# Mutating a minibinder against dihydrofolate reductase

The target is bacterial dihydrofolate reductase.

Target sequence: MLKSLIVAMASNSVIGDKGEIPWKIPGEQKMFKEITMGHTMIMGRKTHESIGRALPGRTNIVITRQPDYEAPDCIVVHDLKSALQHCQSDESEAFIIGGGQIFQETISSADRIYLTVLPREMPGDTYFPEFSESDYEVIKSNFIDAVEPYHFYIYERIHEN

Starting binder sequence: MTERQREILEELREEYRRFMRLLAEPIEQAKTRRGKRRAVRVFRMQERAFGQFMERLKRRFAQ

Co-folded model of the target and the binder:
């Protein structure tokens, strides 16, 4: 099972502000849906609150230590290890969708990073972590020339031998 | 390399140049030293990612 991060970030690496995703990009939401459909998504509590519901057609796992946290139609767990154990046995790829603390916890062991870059600075308090780019090969690079332009990359971890 | 493969590489370079011009604006317009450093870091990351991808694609086209 691959463990993948999927994220959109601004030109200043901002991914969120006060627990919210502060932008909407036409076409990026469709691409996110297409990539994640039929798979497991793993997220922190603040990311679940920002989305506001379980996303259909995908297994939604929320990591929180709040003992009474209710997330309808989601699996609620207390750590990343439990989240990974709740993936179905035939799951090929689990997607970590945020927030910043979970990205920070997982980025050093990620098998893939699906990264969208917006060419605009955004205000925010949460940033995508720096990572060792030399551990990855860039297997996809697409410029999306839309009303809100962006660039999409897939980084894949290099396996020695 | 085929003529179509050469066209693909040039189209990708043109798209890259256009995107990098867009990324240069946040660097010029940054209001704080920290914000500017973050924008420069992302700009450099994109240069490295595109360079690596283009080298990979050229190798595949040469086979």
């Amino acid at each position: 099972m691959l463990k993948s991060l999927i994220v959109a970030m601004a030109s200043n690496s901002v991914i969120g502000d006060k627990g919210e995703i502060p932008w909407k990009i036409p076409g990026e939401q469709k691409m996110f849906k297409e990539i994640t459909m039929g798979h497991t998504m793993i997220m922190g509590r603040k990311t679940h609150e920002s989305i506001g519901r379980a996303l259909p057609g995908r297994t939604n796992i929320v990591i929180t230590r709040q003992p009474d946290y209710e997330a309808p139609d989601c699996i609620v767990v207390h750590d990343l290890k439990s989240a990974l154990q709740h993936c179905q046995s035939d799951e090929s790829e689990a997607f970590i969708i945020g927030g910043g603390q979970i990205f920070q916890e997982t980025i050093s062991s990620a098998d893939r990073i699906y990264l969208t870059v917006l060419p605009r600075e955004m205000p925010g308090d949460t940033y995508f972590p720096e990572f060792s780019e030399s551990d990855y090969e860039v297997i996809k690079s697409n410029f999306i020339d839309a009303v809100e332009p962006y660039h999409f990359y897939i980084y894949e971890r290099i396996h020695e031998n | 390399m085929t003529e179509r493969q050469r066209e693909i590489l040039e189209e990708l370079r043109e798209e890259y140049r256009r995107f990098m011009r867009l990324l240069a604006e946040p660097i010029e317009q940054a209001k704080t030293r920290r914000g500017k450093r973050r924008a420069v870091r992302v700009f450099r990351m994109q240069e490295r990612a595109f360079g690596q991808f283009m080298e990979r694609l050229k190798r595949r086209f040469a086979q």

All structures and binding effects described here are computed predictions, not measurements.

## 1. F53Y

What does F53Y, in the binder's second helix, do to the starting design?

Prediction: The mutant is a better predicted binder and becomes the parent, the design on which further mutations are made. Both rings lie against target Val138, Ile139, Lys140 and Ser141. The added hydroxyl may suit this partly polar strand, but no new contact explains the gain.

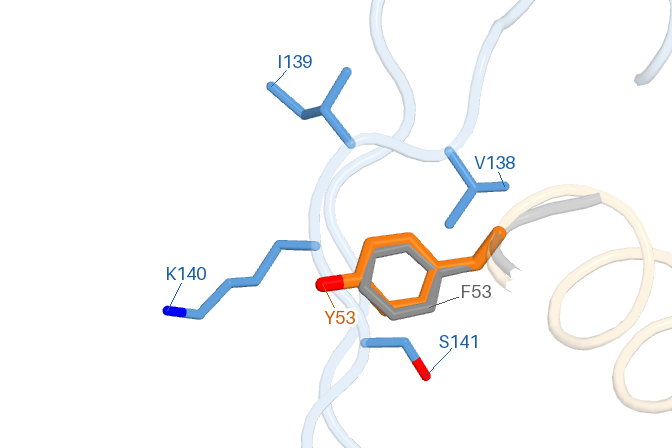
F53Y beside target Val138, Ile139, Lys140 and Ser141, with the old side chain gray, the new one orange and the target blue. Throughout, dashed lines are the polar contacts of just the one model drawn; only those that persist from model to model count as bonds in the text.

## 2. L12I+E15L

How does L12I+E15L, in the first helix, compare with the parent?

Prediction: Predicted affinity falls sharply. In the parent, Leu12 grazes target Ser141 and Glu15 rests against target Phe143. Neither replacement keeps a steady contact, and the binder sits differently. Either mutation could be responsible, and neither is kept.

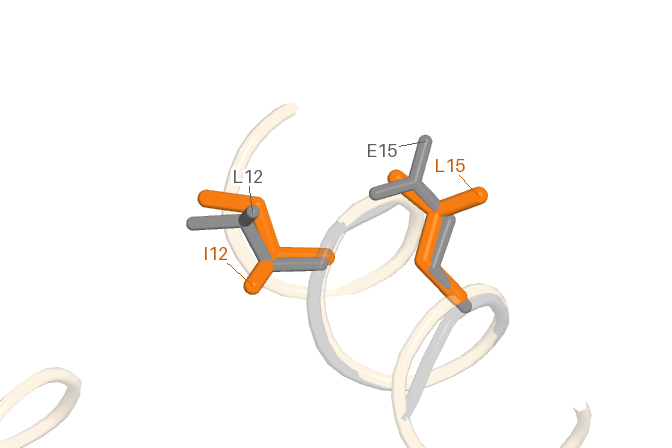
L12I+E15L, with the parent superimposed on the mutant.

## 3. F19M+Q52R

What follows from changing both helices with F19M+Q52R?

Prediction: Predicted affinity is about the same, so the parent stays. Binder Met19 retains phenylalanine's contacts with target Val117, Pro119, Phe143 and His151 but loses Tyr150. Binder Arg52 gives up glutamine's hydrogen bonds to the target backbone at Tyr136 and Val138, forming a salt bridge with Glu133 instead. Losses and gains may cancel.

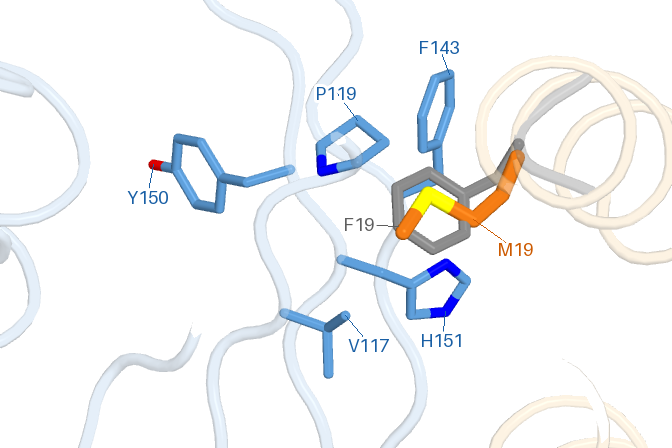
F19M among target Val117, Pro119, Phe143, Tyr150 and His151.

## 4. F19M

What does F19M do alone?

Prediction: This mutant is a poorer predicted binder. Contact with target Tyr150 again disappears, suggesting that flexible methionine fills this largely hydrophobic patch less well than a ring. The comparison also implies that Q52R compensates in the preceding double mutant.

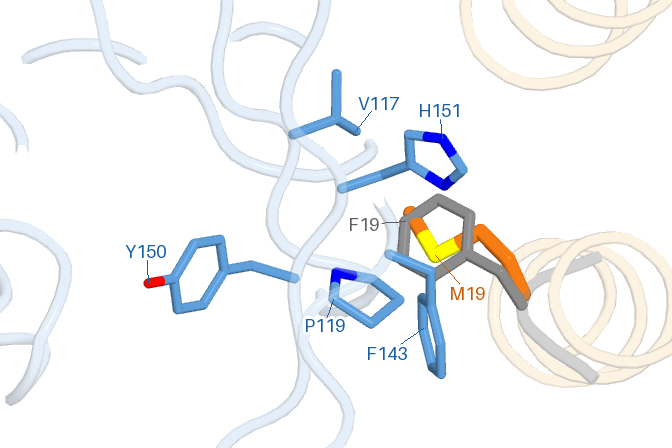
F19M with target Val117, Pro119, Phe143, Tyr150 and His151.

## 5. L22V

How does the first helix respond to L22V?

Prediction: Modelled affinity falls. Binder Leu22 touches target Pro119 and Pro149, whereas the shorter valine reaches only Pro119. Nearby, binder Arg18 loses its contact with target Phe143 and its salt bridge to Asp145. Leucine's reach may help seat this stretch of helix.

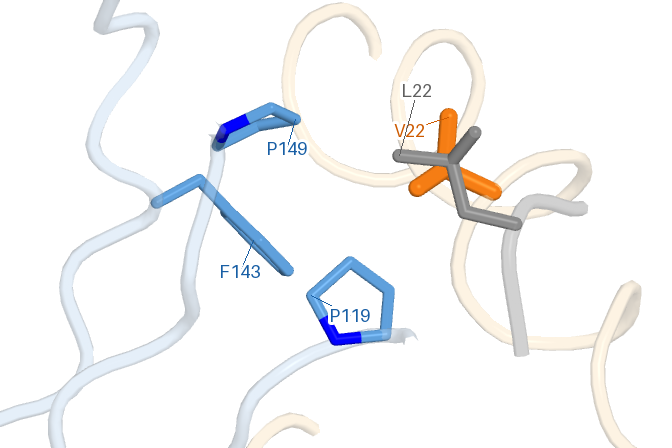
L22V near target Pro119, Phe143 and Pro149.

## 6. R38H+R48F

What happens when R38H+R48F replaces two arginines in the second helix?

Prediction: The result is a much poorer predicted binder. Binder His38 still meets target Asn12 and Tyr127, while Phe48 lies against target Glu133 and Ser134 without arginine's salt bridge to Glu133. Binder Gln52 also loses its hydrogen bond to target Val138, although binder Arg59 gains a salt bridge to target Glu137. Removing positive charge near an acidic surface is a plausible cost, but the two mutations cannot be separated.

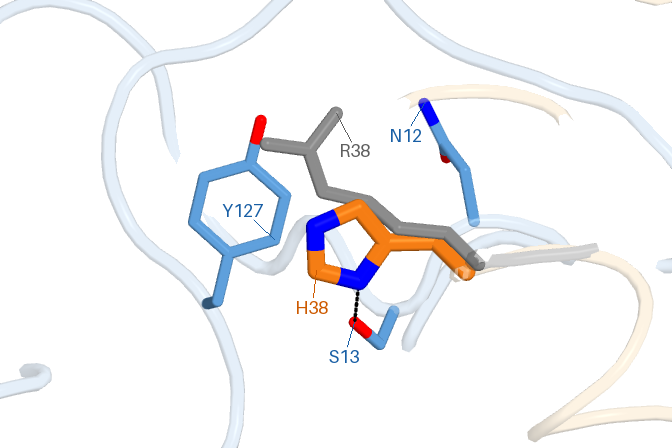
R38H beside target Asn12, Ser13 and Tyr127.

## 7. L22F+R41S

Where does L22F+R41S stand relative to the parent?

Prediction: Expected affinity falls steeply. Binder Phe22 keeps leucine's contacts with target Pro119 and Pro149, though neighbouring binder Leu23 loses Pro119. On the second helix, Ser41 has no lasting contact where arginine forms a salt bridge with target Glu130. The missing charge pair, the bulkier ring or both may be to blame.

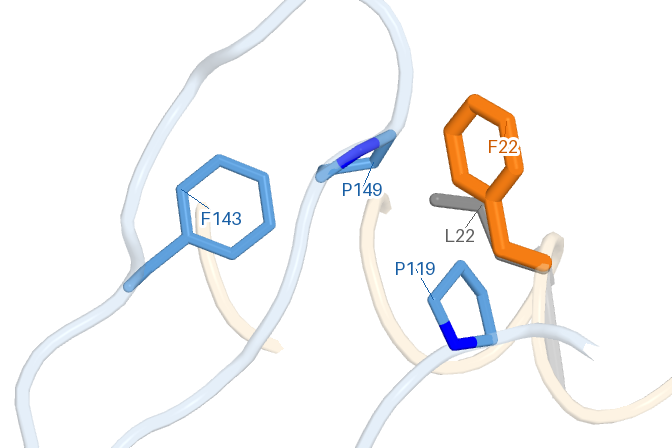
L22F alongside target Pro119, Phe143 and Pro149.

## 8. E15H+R18Y

What is the effect of adding rings to the first helix with E15H+R18Y?

Prediction: The pair makes a far poorer predicted binder. Both positions still touch target Phe143, but tyrosine cannot reproduce the salt bridge from binder Arg18 to target Asp145. That loss may matter, although His15 and contact shifts along the second helix could contribute.

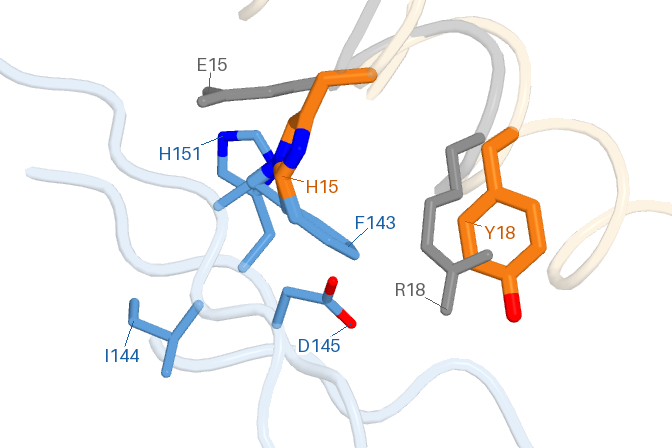
E15H+R18Y near target Phe143, Ile144, Asp145 and His151.

## 9. R18A

How does the single mutant R18A fare?

Prediction: There is a large fall in predicted affinity. Alanine has neither the length that lets binder Arg18 lean on target Phe143 nor the charge to pair with Asp145. The mutant cannot be placed reliably on the target, which suggests that this arginine helps anchor the first helix.

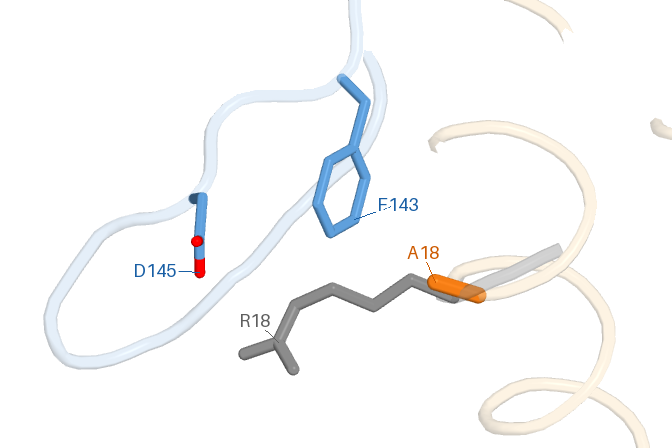
R18A with target Phe143 and Asp145.

## 10. R38V+V42N

What comes of R38V+V42N, on successive turns of the second helix?

Prediction: Computed affinity falls a long way. In the parent, Arg38 meets target Asn12 and Tyr127, and Val42 nestles against target Met9, Ser11 and Ser13. No dependable binding position emerges for the mutant. Shortening the arginine or burying a polar amide beside the methionine could each be costly.

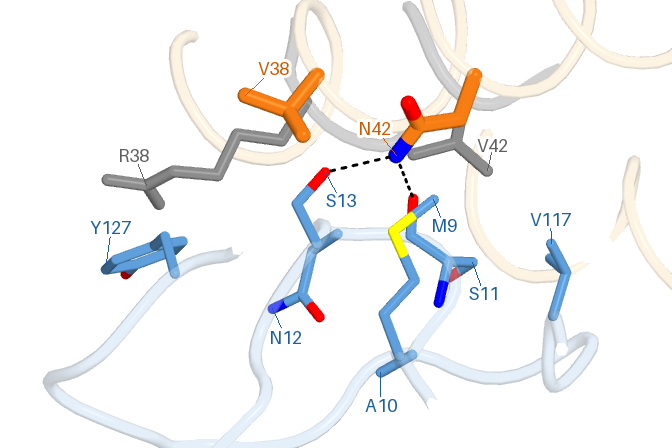
R38V+V42N amid target residues including Met9, Ser11, Asn12, Ser13 and Tyr127.

## 11. L22Y

Does L22Y change predicted affinity?

Prediction: Yes, predicted affinity falls. Binder Tyr22 keeps target Pro119 and Pro149 and adds Phe143, so the contacts alone do not explain the decline. Together with L22V, this suggests that leucine's size and shape suit the site better than a shorter chain or a larger, more polar ring.

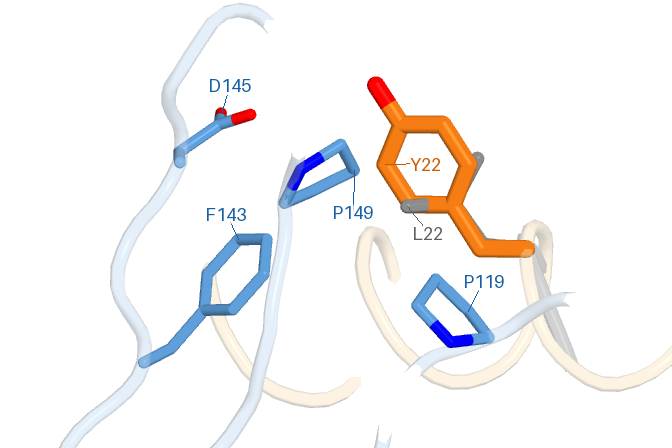
L22Y among target Pro119, Phe143, Asp145 and Pro149.

## 12. P26H

What happens when P26H replaces the proline in the first helix?

Prediction: Histidine gives a poorer predicted binder. Binder Pro26 sits against target Ser11, whereas His26 only brushes Ser11, Pro119 and Glu121. Proline's compact ring, or its effect on the helix's shape, may fit this surface more closely.

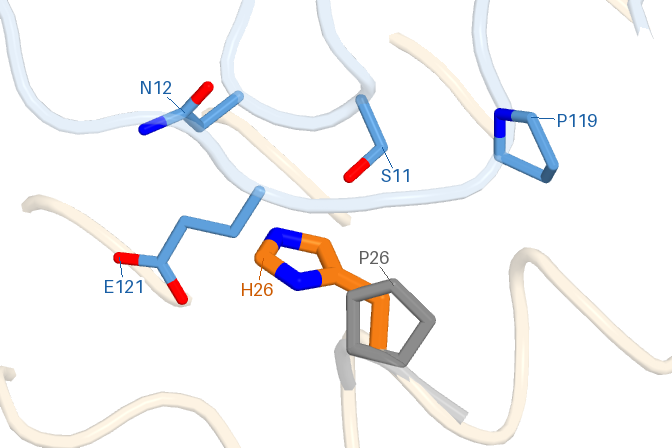
P26H near target Ser11, Asn12, Pro119 and Glu121.

## 13. P26I+A39E

How does P26I+A39E, with one mutation in each helix, compare?

Prediction: Modelled affinity drops far below the parent's. Binder Pro26 and, faintly, Ala39 both touch target Ser11. Neither replacement holds a contact, and the binder adopts another position. There may be little room for larger side chains here, though neither mutation is tested alone.

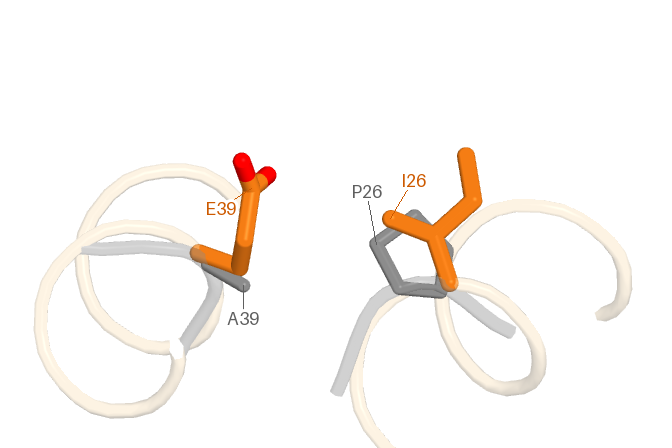
P26I+A39E, with the parent overlaid on the mutant.

## 14. A49G

What does removing a methyl group with A49G do?

Prediction: It yields a much poorer predicted binder. Binder Ala49, midway along the second helix, rests against target Tyr153, while the glycine mutant's placement is uncertain. Glycine removes that small hydrophobic surface and tends to loosen helices, either of which could account for the fall.

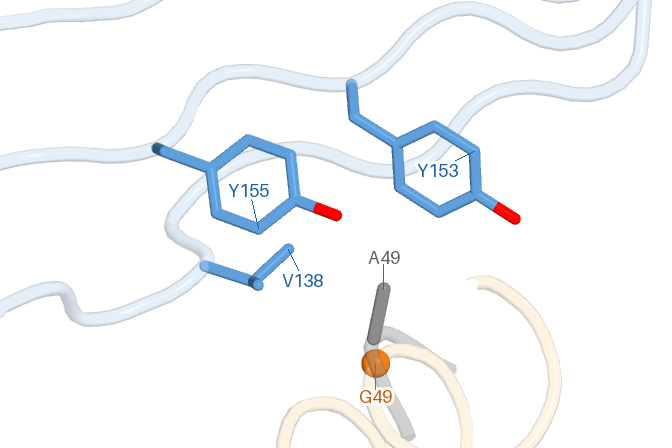
A49G superimposed on the parent's pose, with target Val138, Tyr153 and Tyr155.

## 15. G35N+R56Y

What results from G35N+R56Y, toward opposite ends of the second helix?

Prediction: Predicted affinity rises, and this mutant becomes the parent. Binder Gly35 has no steady partner, but Asn35 hydrogen-bonds to target Asn12 and Glu121. Binder Tyr56 keeps arginine's packing against target Glu137 and Ile139, while binder Arg59 takes over the salt bridge to Glu137. Elsewhere, binder Leu22 gains target Phe143, and binder Gln52 loses its contact with target Glu137 and its hydrogen bond to Val138. The new hydrogen bonds may help, but the credit belongs to the pair.

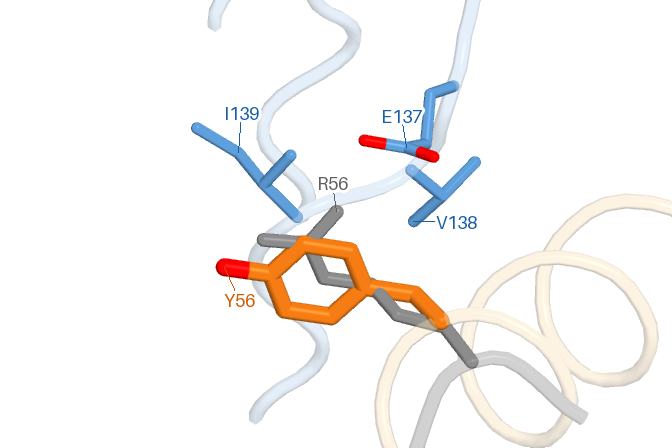
R56Y beside target Glu137, Val138 and Ile139.

## 16. Q46H

How does the new parent respond to Q46H in the second helix?

Prediction: Expected affinity falls sharply. Binder Gln46 lies against target Val117 and Tyr153 and hydrogen-bonds to the tyrosine. His46 makes no stable contact, and the binder shifts to a different arrangement. The stiffer ring probably cannot match the reach and bonding geometry of glutamine's amide.

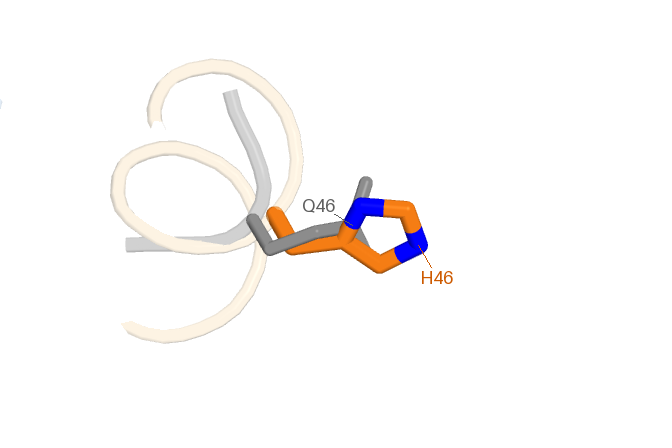
Q46H, with the parent laid over the mutant.

## What the target wants from a binder

The best design carries G35N+F53Y+R56Y. It is a far better predicted binder than the starting design, and its interface is modelled with confidence.

Final binder sequence: MTERQREILEELREEYRRFMRLLAEPIEQAKTRRNKRRAVRVFRMQERAFGQYMEYLKRRFAQ

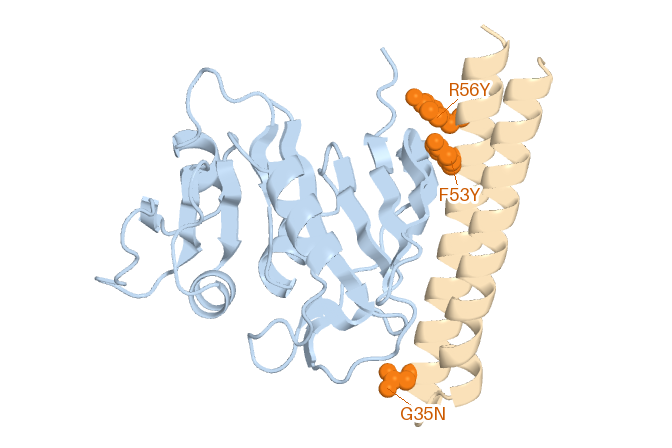
The final complex, with the target pale blue, the binder pale orange and the G35N+F53Y+R56Y side chains as orange spheres.

On the binder's first helix, the predictions favor a positive Arg18 opposite target Asp145, an aromatic Phe19 in the patch around target Val117, Phe143 and Tyr150, a medium-sized aliphatic Leu22 against target Pro119 and Pro149, and a compact Pro26 by target Ser11.

On the second helix, they favor the amide of Gln46 and the methyl of Ala49 against target Tyr153, and Tyr53 along the target strand from Val138 to Ser141. Hydrogen-bonding Asn35 and aromatic Tyr56 are favored together. Evidence from double mutants, which is less direct, supports keeping a long Arg38, a hydrophobic Val42, and the positive Arg41 and Arg48 that pair with target Glu130 and Glu133.

The predictions argue against removing salt bridges without a replacement, putting glycine at binder position 49, resizing binder Leu22 or crowding target Ser11. A side chain that touches more of the target does not necessarily raise predicted affinity.